Interviewer: What is the target?

Designer: A limonene-1,2-epoxide hydrolase domain-containing protein from Alphaproteobacteria, possibly just one domain of it. The site spans helices, strands and loops, mixing hydrophobic patches with charged residues. Nothing here is measured; every structure and outcome is a prediction.

Interviewer: The target sequence is: MSVEAEAKIREFLSVFHTGSLDTKQLSSYFSESATYLHRARHAEPLRGRSAIIEELEQQFTRYSDCACQIHAIASTDRQVFTERTDEVVMRRDGKRVSVLLCGIFDLDMEYRITNWREYWDMDDVLKQTSDVGA

The starting nanobody is: QVQLQESGGGLVQAGGSLRLSCAVSGSTDNIYVTGWYRQAPGKQREFVASIKDDGSINYRDSVKGRFTISRDNAKNTVYLQMNSLKPEDTAVYYCNAVVVEGAGPLSYDYYWGQGTQVTVSS

Backbone model:
């Protein structure tokens, strides 16, 4: 259990509750060689801090104000596990979308993210964002 | 980006059959689901059938047993075989694809074809 690791991840997740990202601040949370796995079994992980920041900027062209609601958090020395609901506002129509997910963060000795993995349900998200009830 | 082109619509008598085709072109590697929707005059567009990249298939209850969705990966084409057609099946039928465009649960776009008219006379 690491109180400091958990606090760092709570702080990181709070960065997304905004109308526009501060990418300099966001960069400071990642090691240079960090990886981000965003869809298990469906995509290669993103590799490198710069690639991750670029991806997060692209995500923020689609939504804003991610209110990350942590339902459970647990840690080992350098790994943090979160069960969350991330609620966002879609820019195209102002709809609120609720994403249920589990996020796992590996940290280095300086508490920077070295590996970030997220697990979520695509069909659940599509049901909320479809104009035709798909 | 993908483009969707429907074909196969037309006029048919009740009890007849039609086969709709949706040719998919462009960047097809990240298609999550392809499907068919329909819209009758004065009504909202409604789901008909879908096929996911993993092969799982869903149907609207009112077409189950009469319609069959299938995919030919070599031709990048999705088909809707419509049997035992009824006047209430009359609509413009649209092909739709959901394409993953990046990381995260909200990084996708919807693509639509132009639609093809199906008219079922009694």
């Amino acid at each position: 259990m690491s109180v400091e690791a958990e606090a760092k991840i709570r702080e990181f997740l709070s960065v997304f509750h905004t109308g526009s990202l501060d990418t300099k601040q966001l960069s400071s949370y990642f090691s240079e060689s960090a990886t981000y796995l965003h869809r298990a079994r469906h995509a290669e992980p993103l590799r490198g801090r710069s690639a991750i920041i670029e991806e997060l900027e692209q995500q923020f062209t689609r939504y804003s104000d991610c209110a990350c609601q942590i339902h459970a958090i647990a840690s080992t020395d350098r790994q943090v596990f979160t069960e969350r609901t991330d609620e966002v506002v879609m820019r195209r129509d102002g709809k609120r979308v609720s994403v249920l997910l589990c996020g796992i963060f590996d940290l280095d000795m300086e508490y920077r993210i070295t590996n970030w993995r997220e697990y979520w349900d695509m069909d659940d998200v599509l049901k909320q964002t479809s104009d035709v009830g798909a | 980006q993908v483009q969707l082109q429907e074909s196969g619509g037309g006029l048919v008598q009740a009890g007849g059959s039609l086969r709709l085709s949706c040719a998919v072109s462009g960047s097809t590697d990240n298609i999550y689901v392809t499907g068919w929707y329909r819209q009758a005059p004065g009504k909202q567009r409604e789901f008909v059938a879908s096929i996911k990249d993993d092969g799982s298939i869903n149907y609207r209850d009112s077409v189950k047993g009469r319609f069959t969705i299938s995919r030919d990966n070599a031709k990048n084409t999705v088909y809707l075989q419509m049997n035992s057609l009824k006047p209430e099946d009359t609509a413009v039928y649209y092909c739709n694809a959901v394409v993953v465009e990046g990381a995260g649960p909200l990084s996708y776009d919807y693509y639509w074809g132009q639609g093809t008219q199906v008219t079922v006379s009694s």

With each chain numbered sequentially, not by an antibody scheme, how do they meet?

Designer: Mostly through the binder's CDR3. Its P105, L106 and Y108 cover hydrophobic surface, and its D109 pairs with target R62. Binder Y32 in CDR1 and K52 in CDR2 meet target D123, while the framework touches the target's C-terminal tail.

Interviewer: Does Y32->F improve binding, or is it a liability?

Designer: It's a predicted liability. Phenylalanine still lies against target M122 and L126 and adds contact with R39, but lacks the hydroxyl that hydrogen-bonds to target D123. That bond probably matters. The start remains the working design.

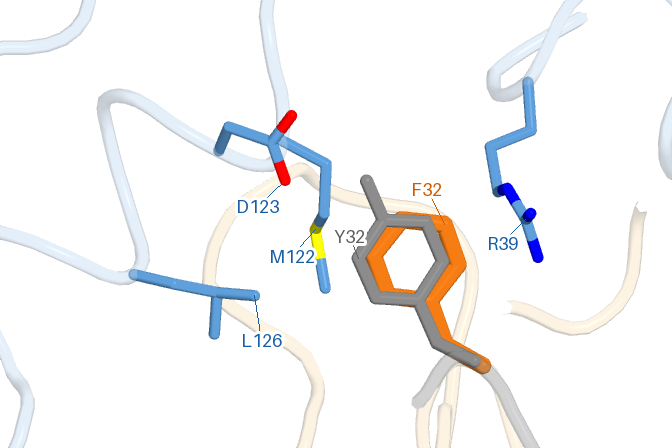
Y32->F beside target R39, M122, D123 and L126, with the old side chain gray, the new one orange and target residues blue. In every panel, a dashed line is a polar contact in that particular model; some don't hold up in repeat predictions, and the text doesn't count them.

Interviewer: With S107->K + D109->H, is binding tightened or loosened?

Designer: Greatly loosened, by the look of the prediction. In CDR3, lysine gains a salt bridge to target E55 and a hydrogen bond to Q58, where serine made little contact. But histidine gives up the salt bridge to target R62, and binder Y108 loses its backbone bond there. Releasing R62 may outweigh the gains, though neither mutation is isolated.

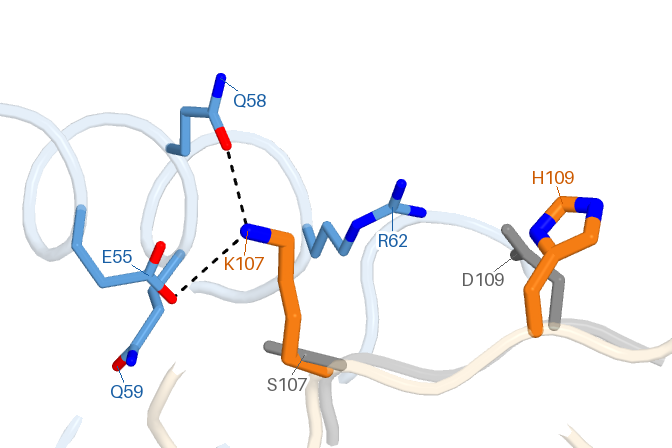
S107->K + D109->H near target E55, Q58, Q59 and R62.

Interviewer: Would you expect A103->P to help this binder engage the target?

Designer: Yes, it's predicted to help. This CDR3 alanine touches target H38 and E55, with backbone hydrogen bonds to E55 and Q59. Proline forgoes those bonds and settles against target Y36, L46 and E55, while binder D53 gains a salt bridge to target R41. The ring plausibly fills a hydrophobic patch and stiffens the loop. This mutant becomes the working design.

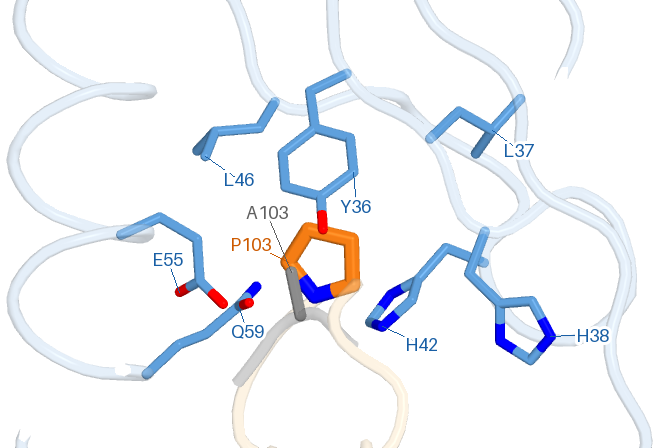
A103->P among target Y36, H38, L46, E55 and Q59.

Interviewer: If E101->R + Y110->R were built, would it beat the working design?

Designer: Most likely, yes, as modelled. Position 101 only grazes the target either way. At 110, also in CDR3, a loosely placed tyrosine gives way to an arginine that hydrogen-bonds to the backbone of target L126. Backbone bonds also appear from binder R45 to target G133 and binder G104 to target E55. The contacts point toward R110 without proving it responsible. Both mutations are carried forward.

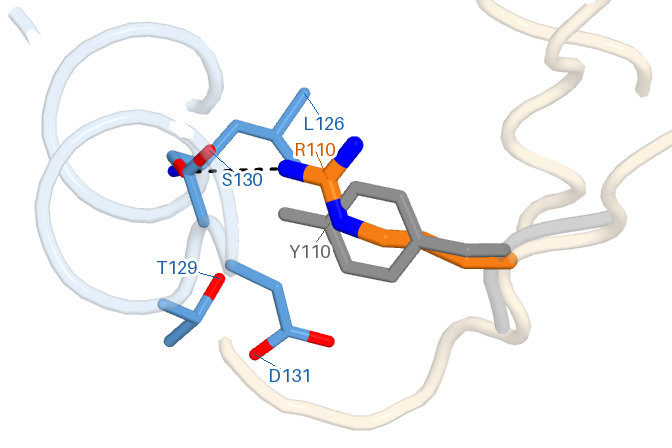
Y110->R beside target L126, T129, S130 and D131.

Interviewer: True or false: S107->N would outperform the working design.

Designer: False, it's predicted to underperform. Asparagine keeps the hydrogen bond that serine now makes to target E55, and adds contact with Q59. However, binder G104 and L106 lose their backbone bonds to target E55 and R62, respectively. Its shape may nudge the loop out of place.

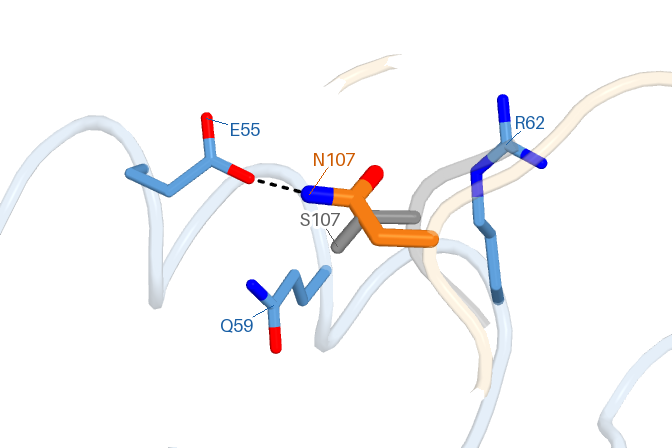
S107->N near target E55, Q59 and R62.

Interviewer: Is P103->V + P105->L an improvement or a liability?

Designer: A large liability in the prediction. Valine retains target L46 and E55 but loses Y36, L37 and H38. Leucine keeps proline's contacts with target V99 and W120 and adds H38. The binder's salt bridges to target R41 and R62 disappear, suggesting that one or both prolines hold CDR3 in a useful shape.

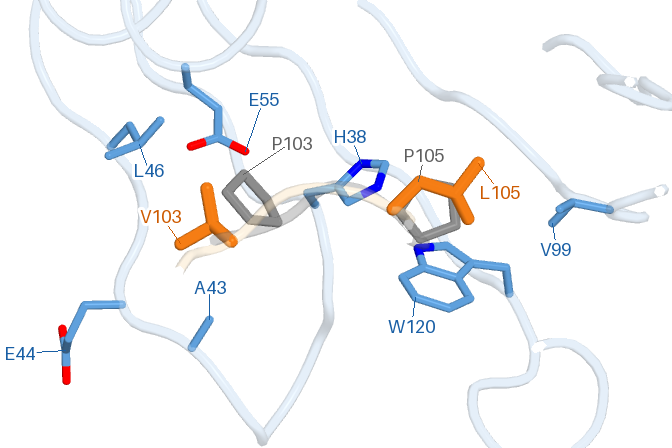
P103->V + P105->L with target H38, L46, E55, V99 and W120.

Interviewer: Does Y32->S + Y108->E tighten binding or loosen it?

Designer: It's predicted to loosen it sharply. Both tyrosines cover target M122 and L126, with binder Y32 bonding to target D123 and binder Y108 to target T129. The mutant cannot be placed reliably, so its contacts are unknown. Small or charged side chains are presumably poor cover for that hydrophobic surface.

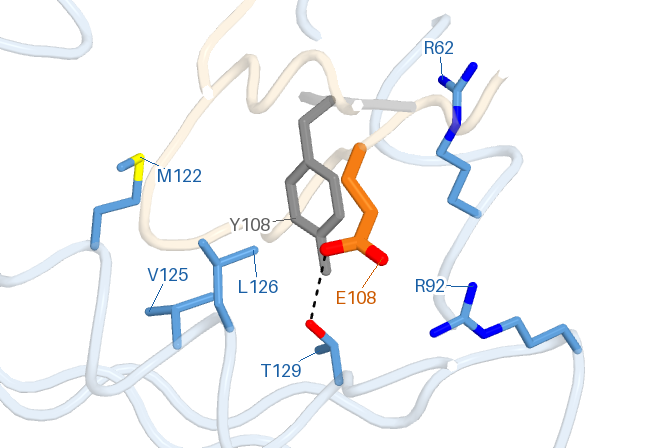
Y108->E with target R62, M122, L126 and T129.

Interviewer: Should V33->R help engagement?

Designer: No, predicted engagement seems unaffected. This CDR1 valine only brushes target L126, and arginine does little more with D123 and L126. Elsewhere, binder R110 gains a bond to target T129 while binder R45 loses its bond to target G133. The position looks peripheral, and valine stays.

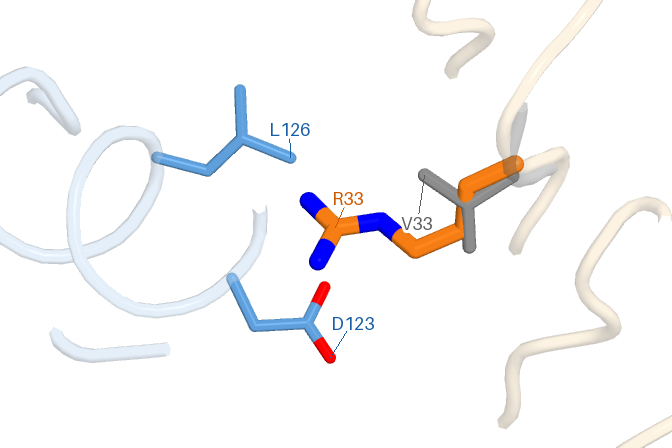
V33->R near target D123 and L126.

Interviewer: Supposing R101->Y + S107->H were built, would it bind better than the working design?

Designer: Probably not; they're predicted to be even. Position 101 remains at the fringe, near target R62. Histidine preserves serine's hydrogen bond to target E55 and leans on E55 and Q58. A larger residue can apparently fit at 107, but the pair offers no advantage and isn't kept.

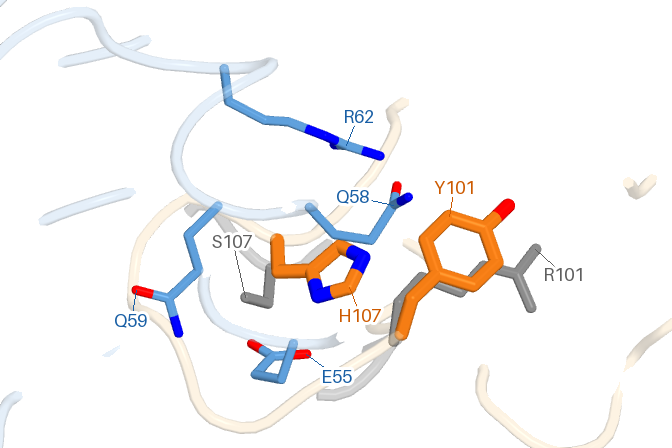
R101->Y + S107->H near target E55, Q58, Q59 and R62.

Interviewer: True or false: P103->A + Y108->H would outperform the working design.

Designer: False, it's expected to underperform. Alanine makes backbone bonds to target H38 and E55 but leaves Y36, L37 and L46. Histidine keeps the bonds to target R62 and T129 but loses M122, and the salt bridge to target R41 goes too. Undoing the earlier proline gain probably contributes; histidine's share is unclear.

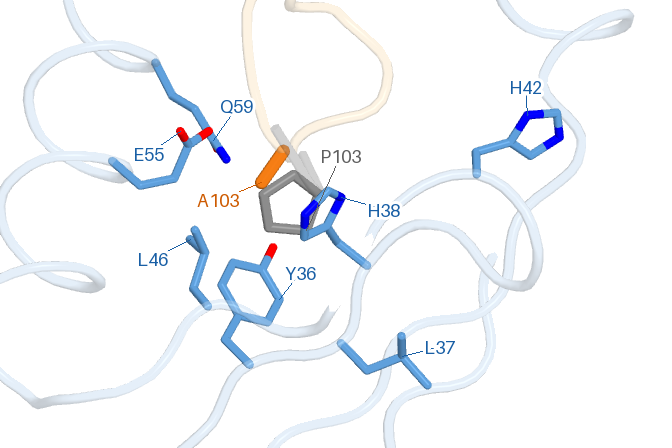
P103->A among target Y36, L37, H38, L46 and E55.

Interviewer: Does G104->Q + L106->I improve binding, or is it a liability?

Designer: It's a severe predicted liability. Glutamine reaches target Q59 and Y63, but glycine's backbone bond to target E55 is lost, as is binder S107's bond there. Isoleucine keeps target Y63 and M90 and adds V88 and V97, yet lacks leucine's backbone bond to R62. The extra packing may come at the cost of loop geometry.

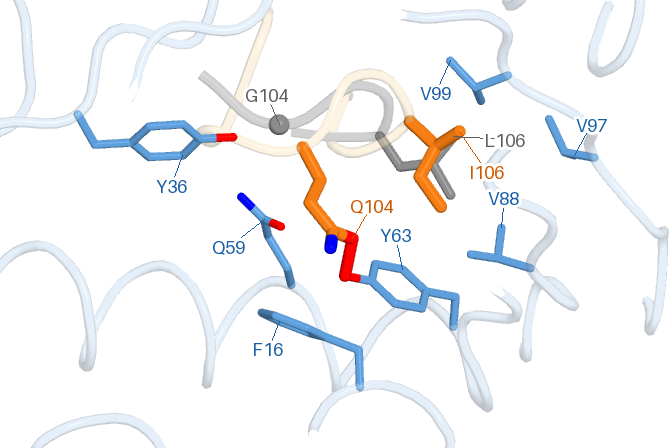
G104->Q + L106->I with target Q59, Y63, V88 and V97.

Interviewer: With G104->M + D109->Q, is binding tightened or loosened?

Designer: Loosened, as computed. Methionine nestles among target Y36, E55, L56, Q59 and W116, without glycine's backbone bond to E55. Glutamine has no lasting contact where aspartate paired with target R62, and the salt bridge to target R41 also goes. The new packing apparently doesn't repay those losses.

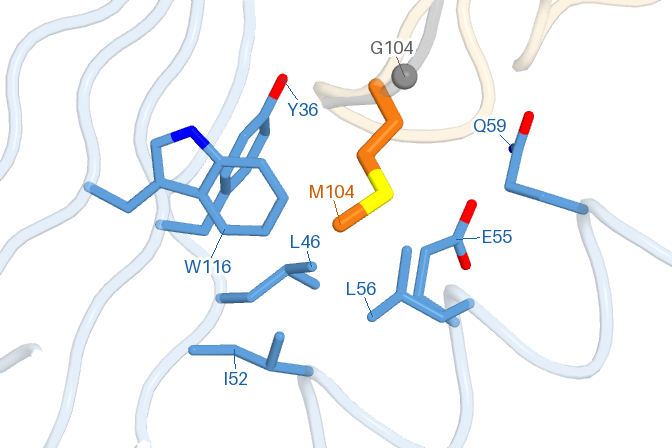
G104->M among target Y36, E55, L56, Q59 and W116.

Interviewer: Would you expect P103->R + G104->D to help engagement?

Designer: No, it's predicted to hinder it badly. Arginine bonds to the backbone of target E44 but abandons proline's contacts with Y36 and L37. Aspartate pairs with target R62, yet puts negative charge beside target E55, glycine's former partner. Binder L106 and S107 lose their hydrogen bonds too. Repulsion and a reshaped loop could both contribute.

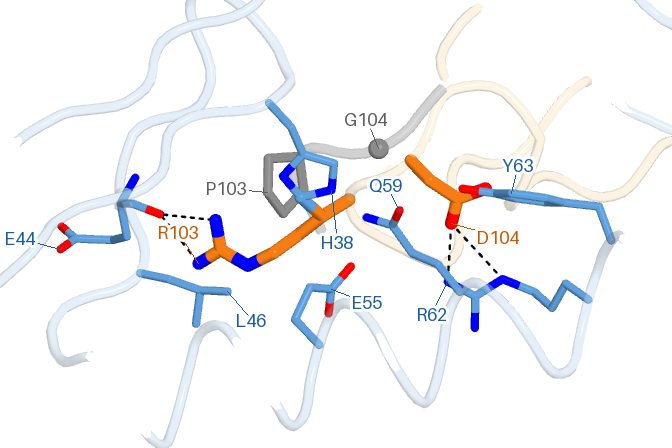
P103->R + G104->D near target H38, E44, E55 and R62.

Interviewer: If Y32->N + P103->G were made, would it beat the working design?

Designer: Probably not; it's predicted to fall far short. It removes the tyrosine that meets target R41, M122, D123 and L126, and the proline resting on the patch around target Y36. No dependable binding arrangement emerges, so lost packing and a floppier CDR3 are only likely explanations.

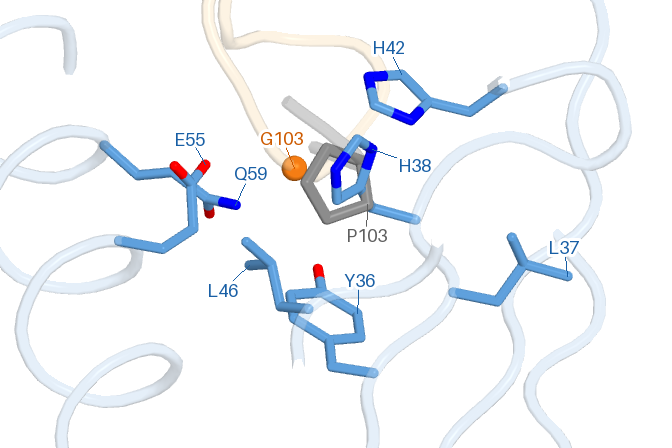
P103->G with target Y36, L37, H38, L46 and E55.

Interviewer: True or false: L106->I + Y108->F would outperform the working design.

Designer: True, it's predicted to bind better. Isoleucine keeps target Y63 and M90 and now also rests against R62. Phenylalanine still covers target M122 and L126, touching T129 instead of hydrogen-bonding to it. Both keep their backbone bonds to target R62. Binder R110 now bonds to the side chain and backbone of target T129, perhaps taking over from the hydroxyl. The pair shares the credit and joins the working design.

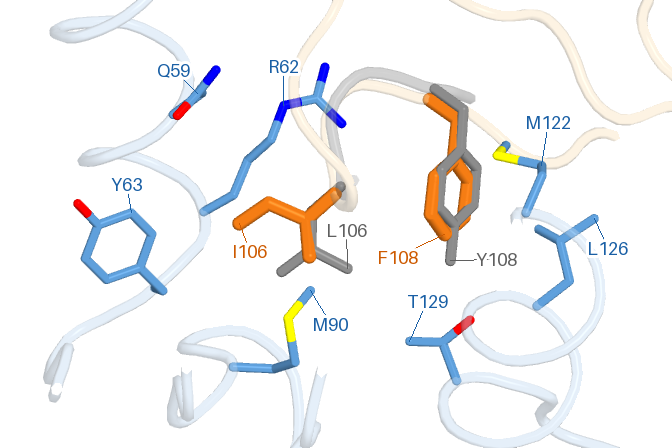
L106->I + Y108->F with target R62, Y63, M90, M122, L126 and T129.

Interviewer: Is P103->Y + S107->E an improvement or a liability?

Designer: A large predicted liability. Tyrosine keeps much of proline's packing and bonds to the backbone of target E44, but loses target L37. Glutamate pairs with target R62 while crowding the like-charged E55, serine's former partner. Binder G104 and I106 lose their backbone bonds, and binder D53 its salt bridge. Again, repulsion and loop distortion are plausible causes.

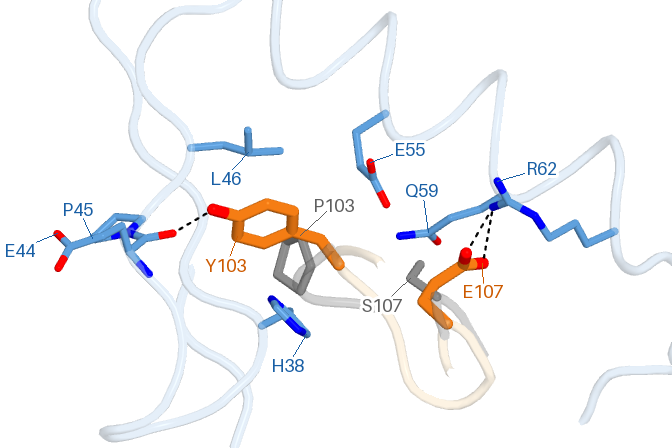
P103->Y + S107->E near target H38, E44, L46, E55 and R62.

Interviewer: Which design comes out best overall?

Designer: The one carrying E101->R + A103->P + L106->I + Y108->F + Y110->R. It's predicted to bind far better than the start, with a confidently modelled interface.

Its sequence is: QVQLQESGGGLVQAGGSLRLSCAVSGSTDNIYVTGWYRQAPGKQREFVASIKDDGSINYRDSVKGRFTISRDNAKNTVYLQMNSLKPEDTAVYYCNAVVVRGPGPISFDRYWGQGTQVTVSS

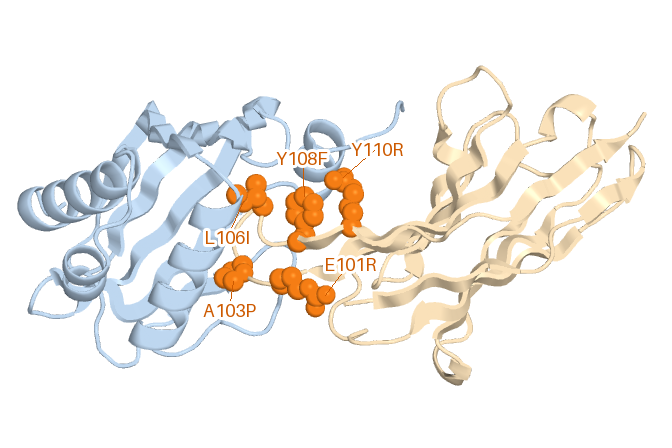
The whole final complex, target pale blue and binder pale orange, with side chains that differ from the start as orange spheres.

Interviewer: So what does this target want from a binder?

Designer: The predictions favor a well-shaped CDR3 with hydrophobic contacts: proline at 103 against target Y36, L37 and L46, proline at 105 on target V99 and W120, isoleucine at 106 on target Y63 and M90, and phenylalanine at 108 over target M122 and L126.

Around these, they favor matched polar partners. Binder G104's backbone and S107 bond to target E55, acidic D109 and D53 pair with target R62 and R41, and binder R110 bonds to target L126 and T129. Binder Y32, with its hydroxyl, joins K52 at target D123. Binder positions 33 and 101 look tolerant.

They disfavor mutants that replace the prolines or G104, drop D109's charge, strip the aromatic rings at 32 and 108, or put an acid beside target E55, though most of that evidence comes from paired mutations. Extra contacts seem to be worth little when they disturb the loop's existing bonds to target E55 and R62.